# A nanobody against a Pseudomonas nuclear transport factor 2 family protein

The starting design was a nanobody (VHH) modelled against a nuclear transport factor 2 family protein from Pseudomonas.

Target sequence: ESSKHLVSDFLKAFSSGNLEAISAFFHEDFSWWVAGSLEGLSGTYDRRQMCELLSGITAVYKQGALPVTPISMIAESDRVAVEVQCYAELVNGRIYKNQLHMAIELSDGKIKRIREYMDTVHAYDTFLAP

Starting nanobody: QVQLQESGGGLVQAGGSLRLSCAASGSIAGVLGVTWYRQAPGKQREWVATMLGNGVIAYASSVEGRFTLSRDNAKNTVYLQMNSLKPEDTAVYYCNLFRGSDEYWGQGTQVTVSS

Predicted complex (target, then binder):
């Protein structure tokens, strides 16, 4: 229950696009894995790398953020699985509208690990394809 | 694996122009994006502009209309054309890129705009 509240608060911070607010949730040993074989996007980002990525990429959304809406959340101990929807328009008019699954591990009241799954074809079409 | 080298900085009078280059030592095909930052002495690093791999470009409001990003895929180089330069543009300019979770930074190039 408290794990679900922590994750919900994190998703609100993420949706704000405020990098300081977002990174306040990250454990010192934080990592974020992006699924797939997307050479330009997929892989594991540590705390510093994710903050740098977010600094650059939020600027390409018209509203400066990628809002996410939780659809379903289950928790067991320090593990949370959440399904989210996201929607943002990029400055060139492209729409990123995806459904994600995030497997989240918590530690010491912080987010320690995220494993993110999504429609990789849509992610490619939105961010990588010419 | 990829090394980035910025160049093109220098001393210029207010109102002048400079063209910065960010050259990669290897292929940058498939990168998520290339970002320019700048940092003046005693100040926090400031985001300047980003070009995604798909060609989407965003600029900081302080430089929009004056700075233009472009790239030459054959040379694995991204350019920042800086026009109508102001003293407040004085900073070390850095380029940064991600290829998946691999992150690369250049050493920076100094831009000094005199009044």

Residues are numbered sequentially along each chain, without an antibody numbering scheme. Every structure and outcome here was computed, and none was measured in a laboratory.

The nanobody lay across the target helix running from R48 to V60. In CDR3, binder F98 rested against target Y45, Q49, E52 and L53, while binder G100 and S101 hydrogen-bonded along the target's E39 to Y45 stretch. In CDR1, binder L32 touched target L53. CDR2 covered target V60 and reached target T126 to L128 through binder N54. Salt bridges joined binder R45, R99 and E103 to target E52, E39 and R48, respectively.

Each design below edited the running best, initially this starting nanobody, and was compared with it.

## F98W

The CDR3 edit F98W was computed to be unfavorable. Tryptophan met the same target residues as phenylalanine: Y45, Q49, E52 and L53. The larger ring found no new partner, and the contacts did not explain the decline.

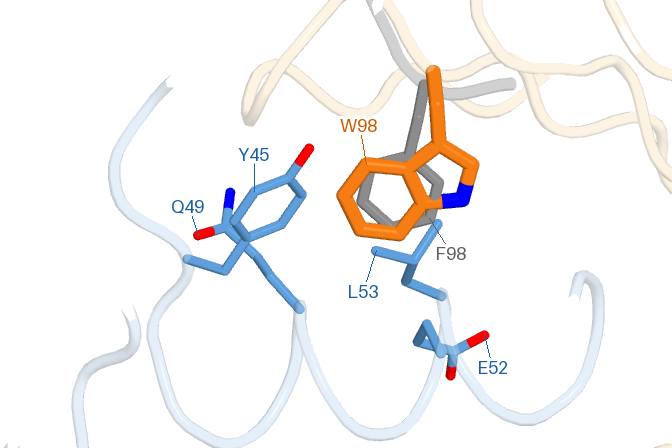
F98W beside target Y45, Q49, E52 and L53, with the old side chain gray, the new one orange and target residues blue. In every panel, a dashed line is a polar contact in that particular model; the discussion ignores those that don't recur across predictions.

## G100T

G100T, also in CDR3, was computed to be about neutral and was not kept. Glycine had made backbone hydrogen bonds with target E39, G40 and Y45, whereas threonine leaned against target L41, S42, G43 and Y45. Binder N54 gained a bond to the target F127 backbone, but binder R45 lost its salt bridge and binder F98 lost some packing. Gains and losses may have cancelled.

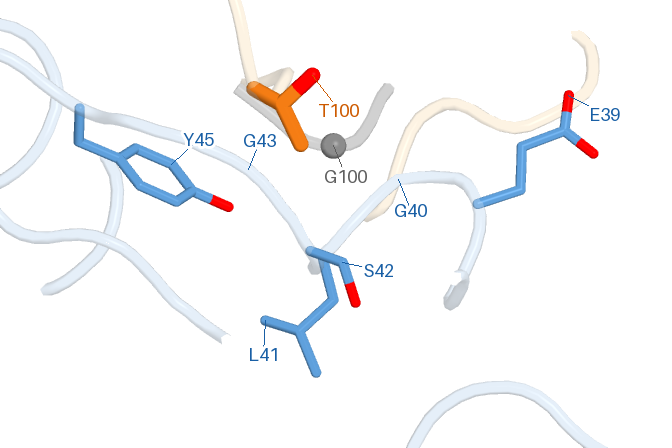
G100T with target E39, G40, L41, S42, G43 and Y45.

## G30Q/F98G

Together, G30Q in CDR1 and F98G in CDR3 were computed to be strongly unfavorable. The nanobody could no longer be placed reliably on the target. Binder G30 had shared a backbone hydrogen bond with target G40, and binder F98 had covered the surface around target Y45 and L53. Removing the ring plausibly left a gap, although glutamine may also have disturbed CDR1.

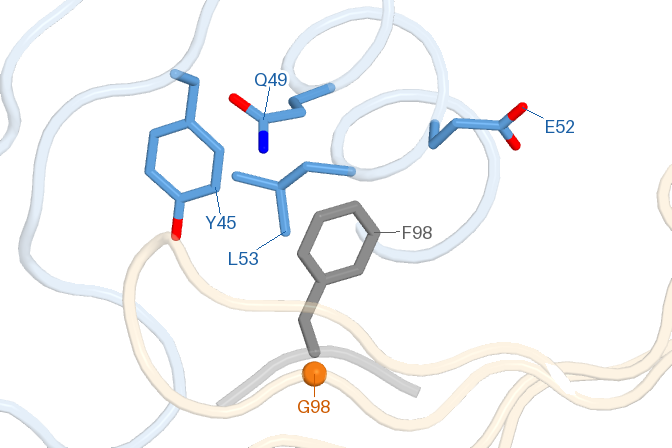
F98G with target Y45, Q49, E52 and L53.

## L32Y/S101N

The computed effect of L32Y in CDR1 with S101N in CDR3 was unfavorable. Tyrosine extended leucine's contact with target L53 to target G40, L41, I57 and L128. Asparagine, however, gave up serine's hydrogen bond to the target T44 backbone and its contact with target Y45, and binder G100 lost its bond to target E39. A looser CDR3 may have outweighed the broader CDR1 contact, but neither edit was tried alone.

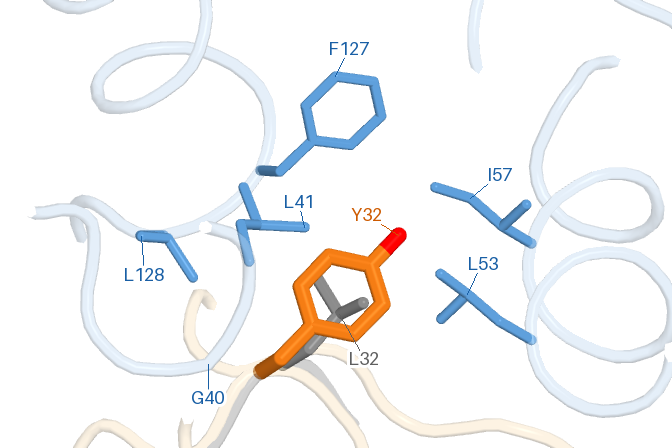
L32Y among target G40, L41, L53, I57, F127 and L128.

## S101G

On its own, S101G was computed to be unfavorable. Glycine kept the backbone hydrogen bond to target Q49 but lost serine's bond to target T44 and its fit against target G43 to Y45. Neighboring binder G100 also lost its bond to target Y45. Some side chain seemed useful here, perhaps to fill the space and steady CDR3.

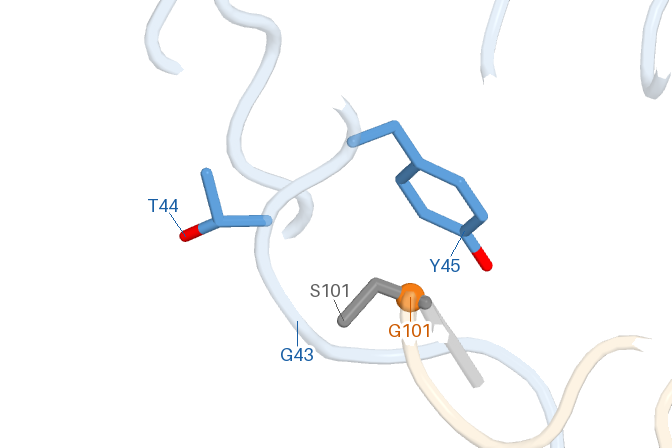
S101G next to target G43, T44 and Y45.

## N54F

In CDR2, N54F was computed to be highly unfavorable, and the predicted binding arrangement became uncertain. Asparagine had hydrogen-bonded to the target T126 backbone while lying against target F127 and L128. A phenyl ring cannot make that bond and was probably too bulky for the site.

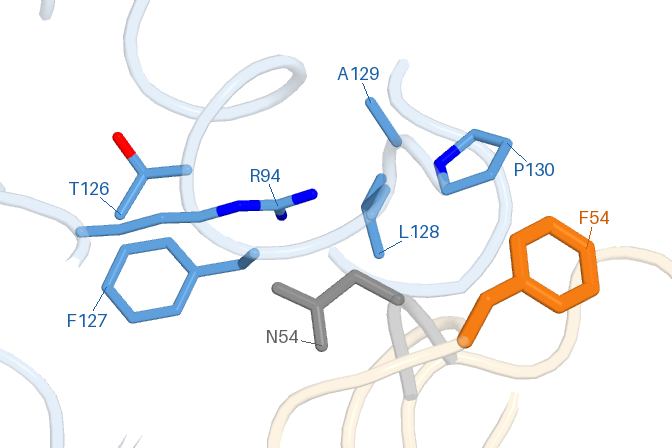
N54F with target R94, T126, F127, L128, A129 and P130.

## N54S/F98W

Combining N54S with F98W was computed to be favorable, and this design became the running best. Serine kept the hydrogen bond to target T126 and added backbone-to-backbone bonds with target F127 and L128, suggesting that a shorter polar side chain let the chains approach more closely. Binder V56 reached target L90, while binder W105 left target E52. Tryptophan retained phenylalanine's partners.

The earlier result for F98W alone pointed toward serine as the helpful edit. N54S was never tried separately, however, so the gain belonged to the pair, and both were carried forward.

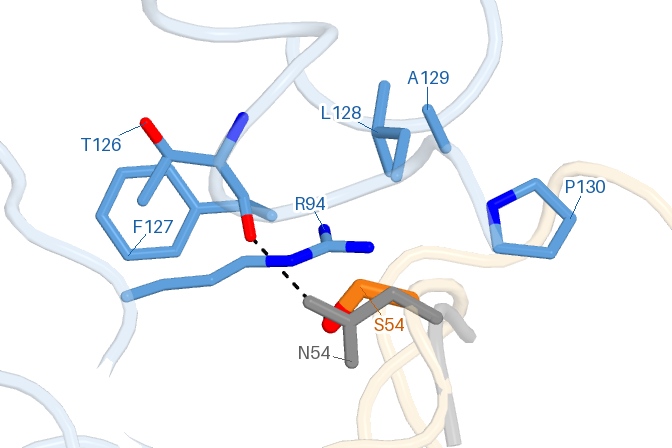
N54S with target R94, T126, F127, L128, A129 and P130.

## L52Y/I57V

The CDR2 pair L52Y/I57V was computed to be markedly unfavorable. The nanobody adopted a different pose, in which tyrosine met target D9, A13 and F25 instead of leucine's partner, target V60. Binder position 57 went from grazing target V91 to grazing target A24. The aromatic ring may have fitted poorly at the original site, though the edits were not separated.

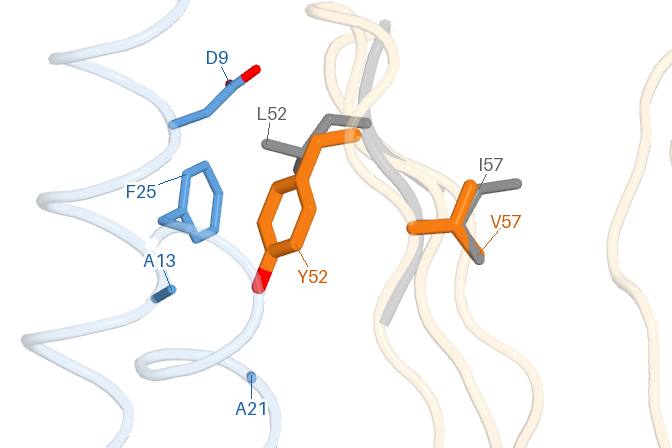
L52Y/I57V with target D9, A13, A21 and F25, the old binder laid onto the new pose.

## I57A

Shortening the binder's CDR2 isoleucine with I57A was computed to be unfavorable. Both side chains only brushed target V91, so direct contacts explained little. Binder L32 gained a backbone bond with target G40, while binder V56 lost touch with target L90. Isoleucine may have helped support the shape of CDR2.

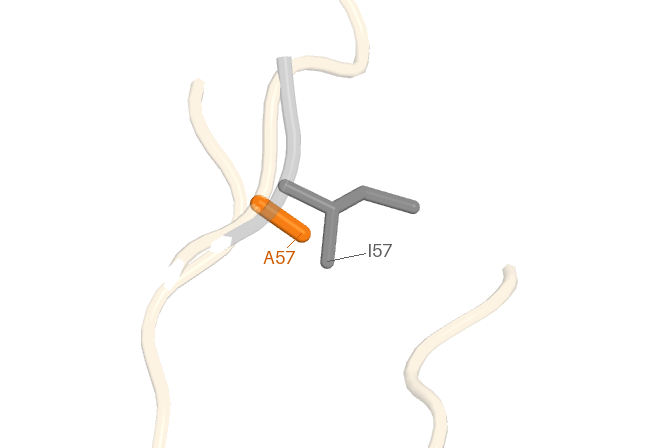
I57A, with no target residue close enough to be drawn.

## S54Y/V56T

A strongly unfavorable result was computed for S54Y/V56T in CDR2. Tyrosine kept a backbone bond with target L128 and touched target P130, but the bonds to target T126 and F127 disappeared. Threonine preserved valine's contacts with target V60, L90 and N92 and added a hydrogen bond to the last. The pose shifted, separating binder L32 from target L53 and binder W98 from target Y45. This resembled the difficulty with a ring in N54F, although threonine could have contributed.

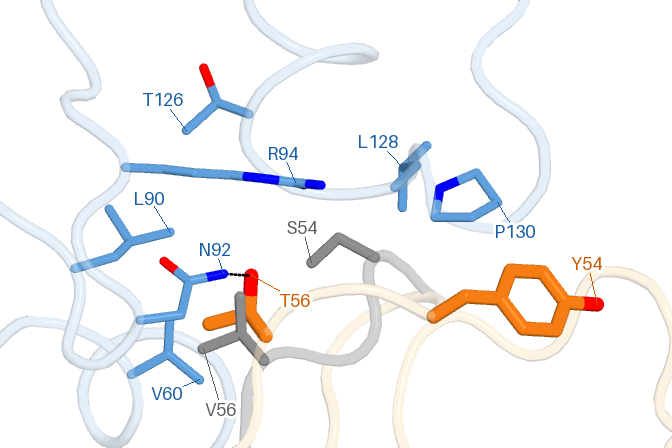
S54Y/V56T with target V60, L90, N92, R94, T126, L128 and P130.

## S101Y

S101Y in CDR3 was computed to be very unfavorable, leaving no dependable model of the complex. Serine had nestled against target G43 to Y45 and bonded to the target T44 backbone. So close to the target's main chain, there was probably no room for tyrosine.

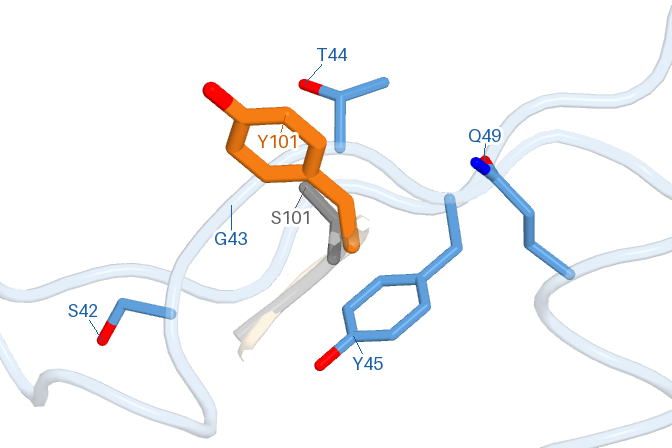
S101Y with target S42, G43, T44, Y45 and Q49.

## L52Q/I57T

For L52Q/I57T, the computed outcome was sharply unfavorable, and no convincing placement emerged. Binder L52 had lain against target V60, with binder I57 at the fringe near target V91. Making both polar may have weakened a hydrophobic contact, the support of CDR2, or both.

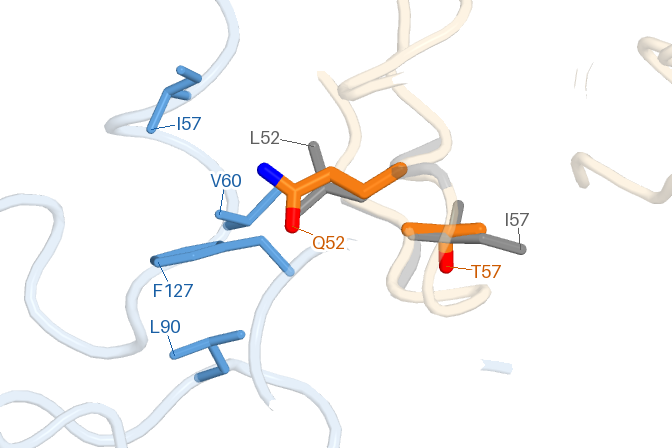
L52Q/I57T with target I57, V60, L90 and F127.

## G33L

The CDR1 edit G33L was computed to be strongly favorable and was carried into the new running best. Glycine had made no lasting target contact, whereas leucine settled against target L53 and I57. Binder L52 now also reached target I57, and binder G53 formed a backbone bond with target F127, although binder V56 left target V60. Leucine most likely filled an empty space over the helix's hydrophobic face, burying nonpolar surface and helping to seat CDR2.

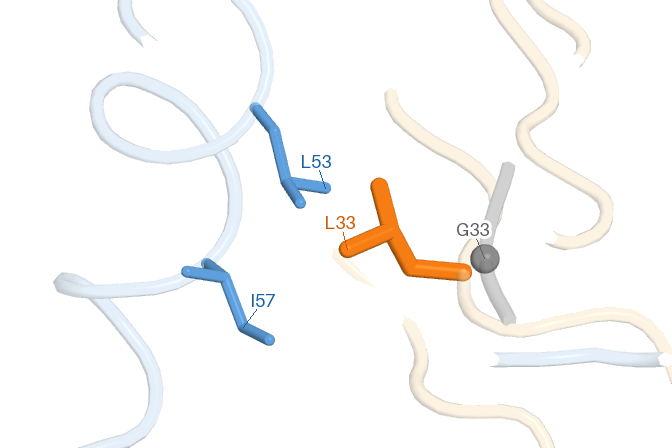
G33L beside target L53 and I57.

## L32F/S54F

Introducing L32F in CDR1 and S54F in CDR2 was computed to be heavily unfavorable. Binder L32 had by then come to touch target L41, L53 and L128, and phenylalanine exchanged the last of these for target G40. At binder position 54, the hydrogen bonds to target T126 and F127 gave way to a contact with target P130. Binder L33 also lost target I57. Either ring, or both, may have pushed the surfaces out of register.

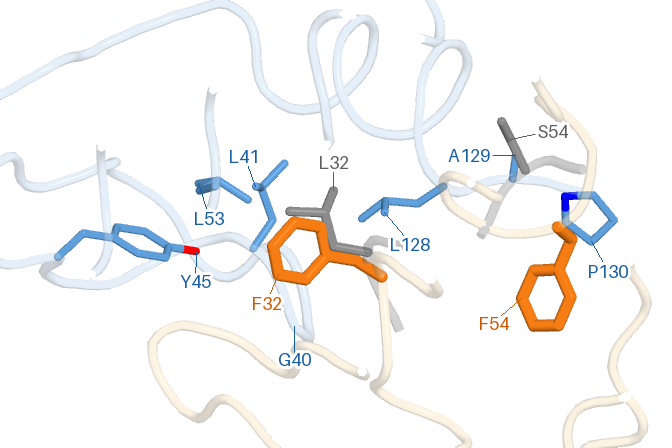
L32F/S54F with target G40, L41, Y45, L53, L128, A129 and P130.

## A29S/S101A

A29S in CDR1 with S101A in CDR3 was computed to make little difference and was not retained. Binder position 29 had no persistent target contact in either form. Alanine at binder position 101 lost the bond to target T44 but kept the contact with target Y45 and the backbone bond to target Q49. Set beside the glycine and tyrosine results, this suggested that a small side chain mattered more than the hydroxyl.

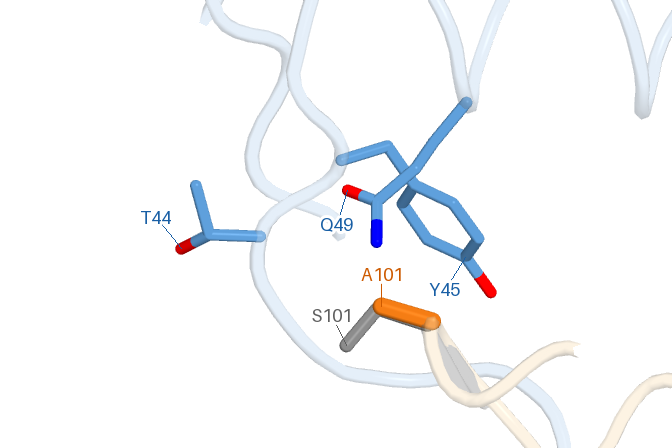
S101A with target T44, Y45 and Q49.

## The final design

The best design overall carried G33L/N54S/F98W. It was computed to be far more favorable than the start, and its interface was predicted with confidence.

Final nanobody: QVQLQESGGGLVQAGGSLRLSCAASGSIAGVLLVTWYRQAPGKQREWVATMLGSGVIAYASSVEGRFTLSRDNAKNTVYLQMNSLKPEDTAVYYCNLWRGSDEYWGQGTQVTVSS

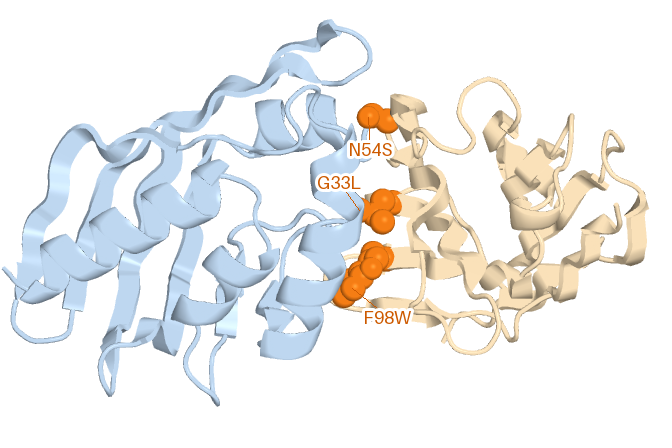
The final complex, with the target pale blue, the binder pale orange and side chains that differ from the start as orange spheres.

## What this target wants from a binder

The predictions favored aliphatic cover for target L53, I57 and V60. Leucine at binder position 33 gave the clearest gain, flanked by binder L32 and L52. Binder I57 was better than alanine despite its marginal contact.

Near the target's backbone, the predictions favored small residues. Binder position 54 suited a short polar side chain able to bond to target T126, and position 101 suited serine or alanine beside target Y45. Binder G100 supplied backbone hydrogen bonds, though threonine was tolerated. An aromatic residue at binder position 98 covered target Y45 and L53, with no evidence that tryptophan itself was better than phenylalanine. Salt bridges from binder R45 and E103 to target E52 and R48 remained in the final model.

The predictions argued against aromatic rings at binder positions 54 and 101, and against glycine at 101. Rings at binder positions 32 and 52, polar replacements at 52 and 57, and glycine at 98 also appeared only in unfavorable designs, though always alongside another edit.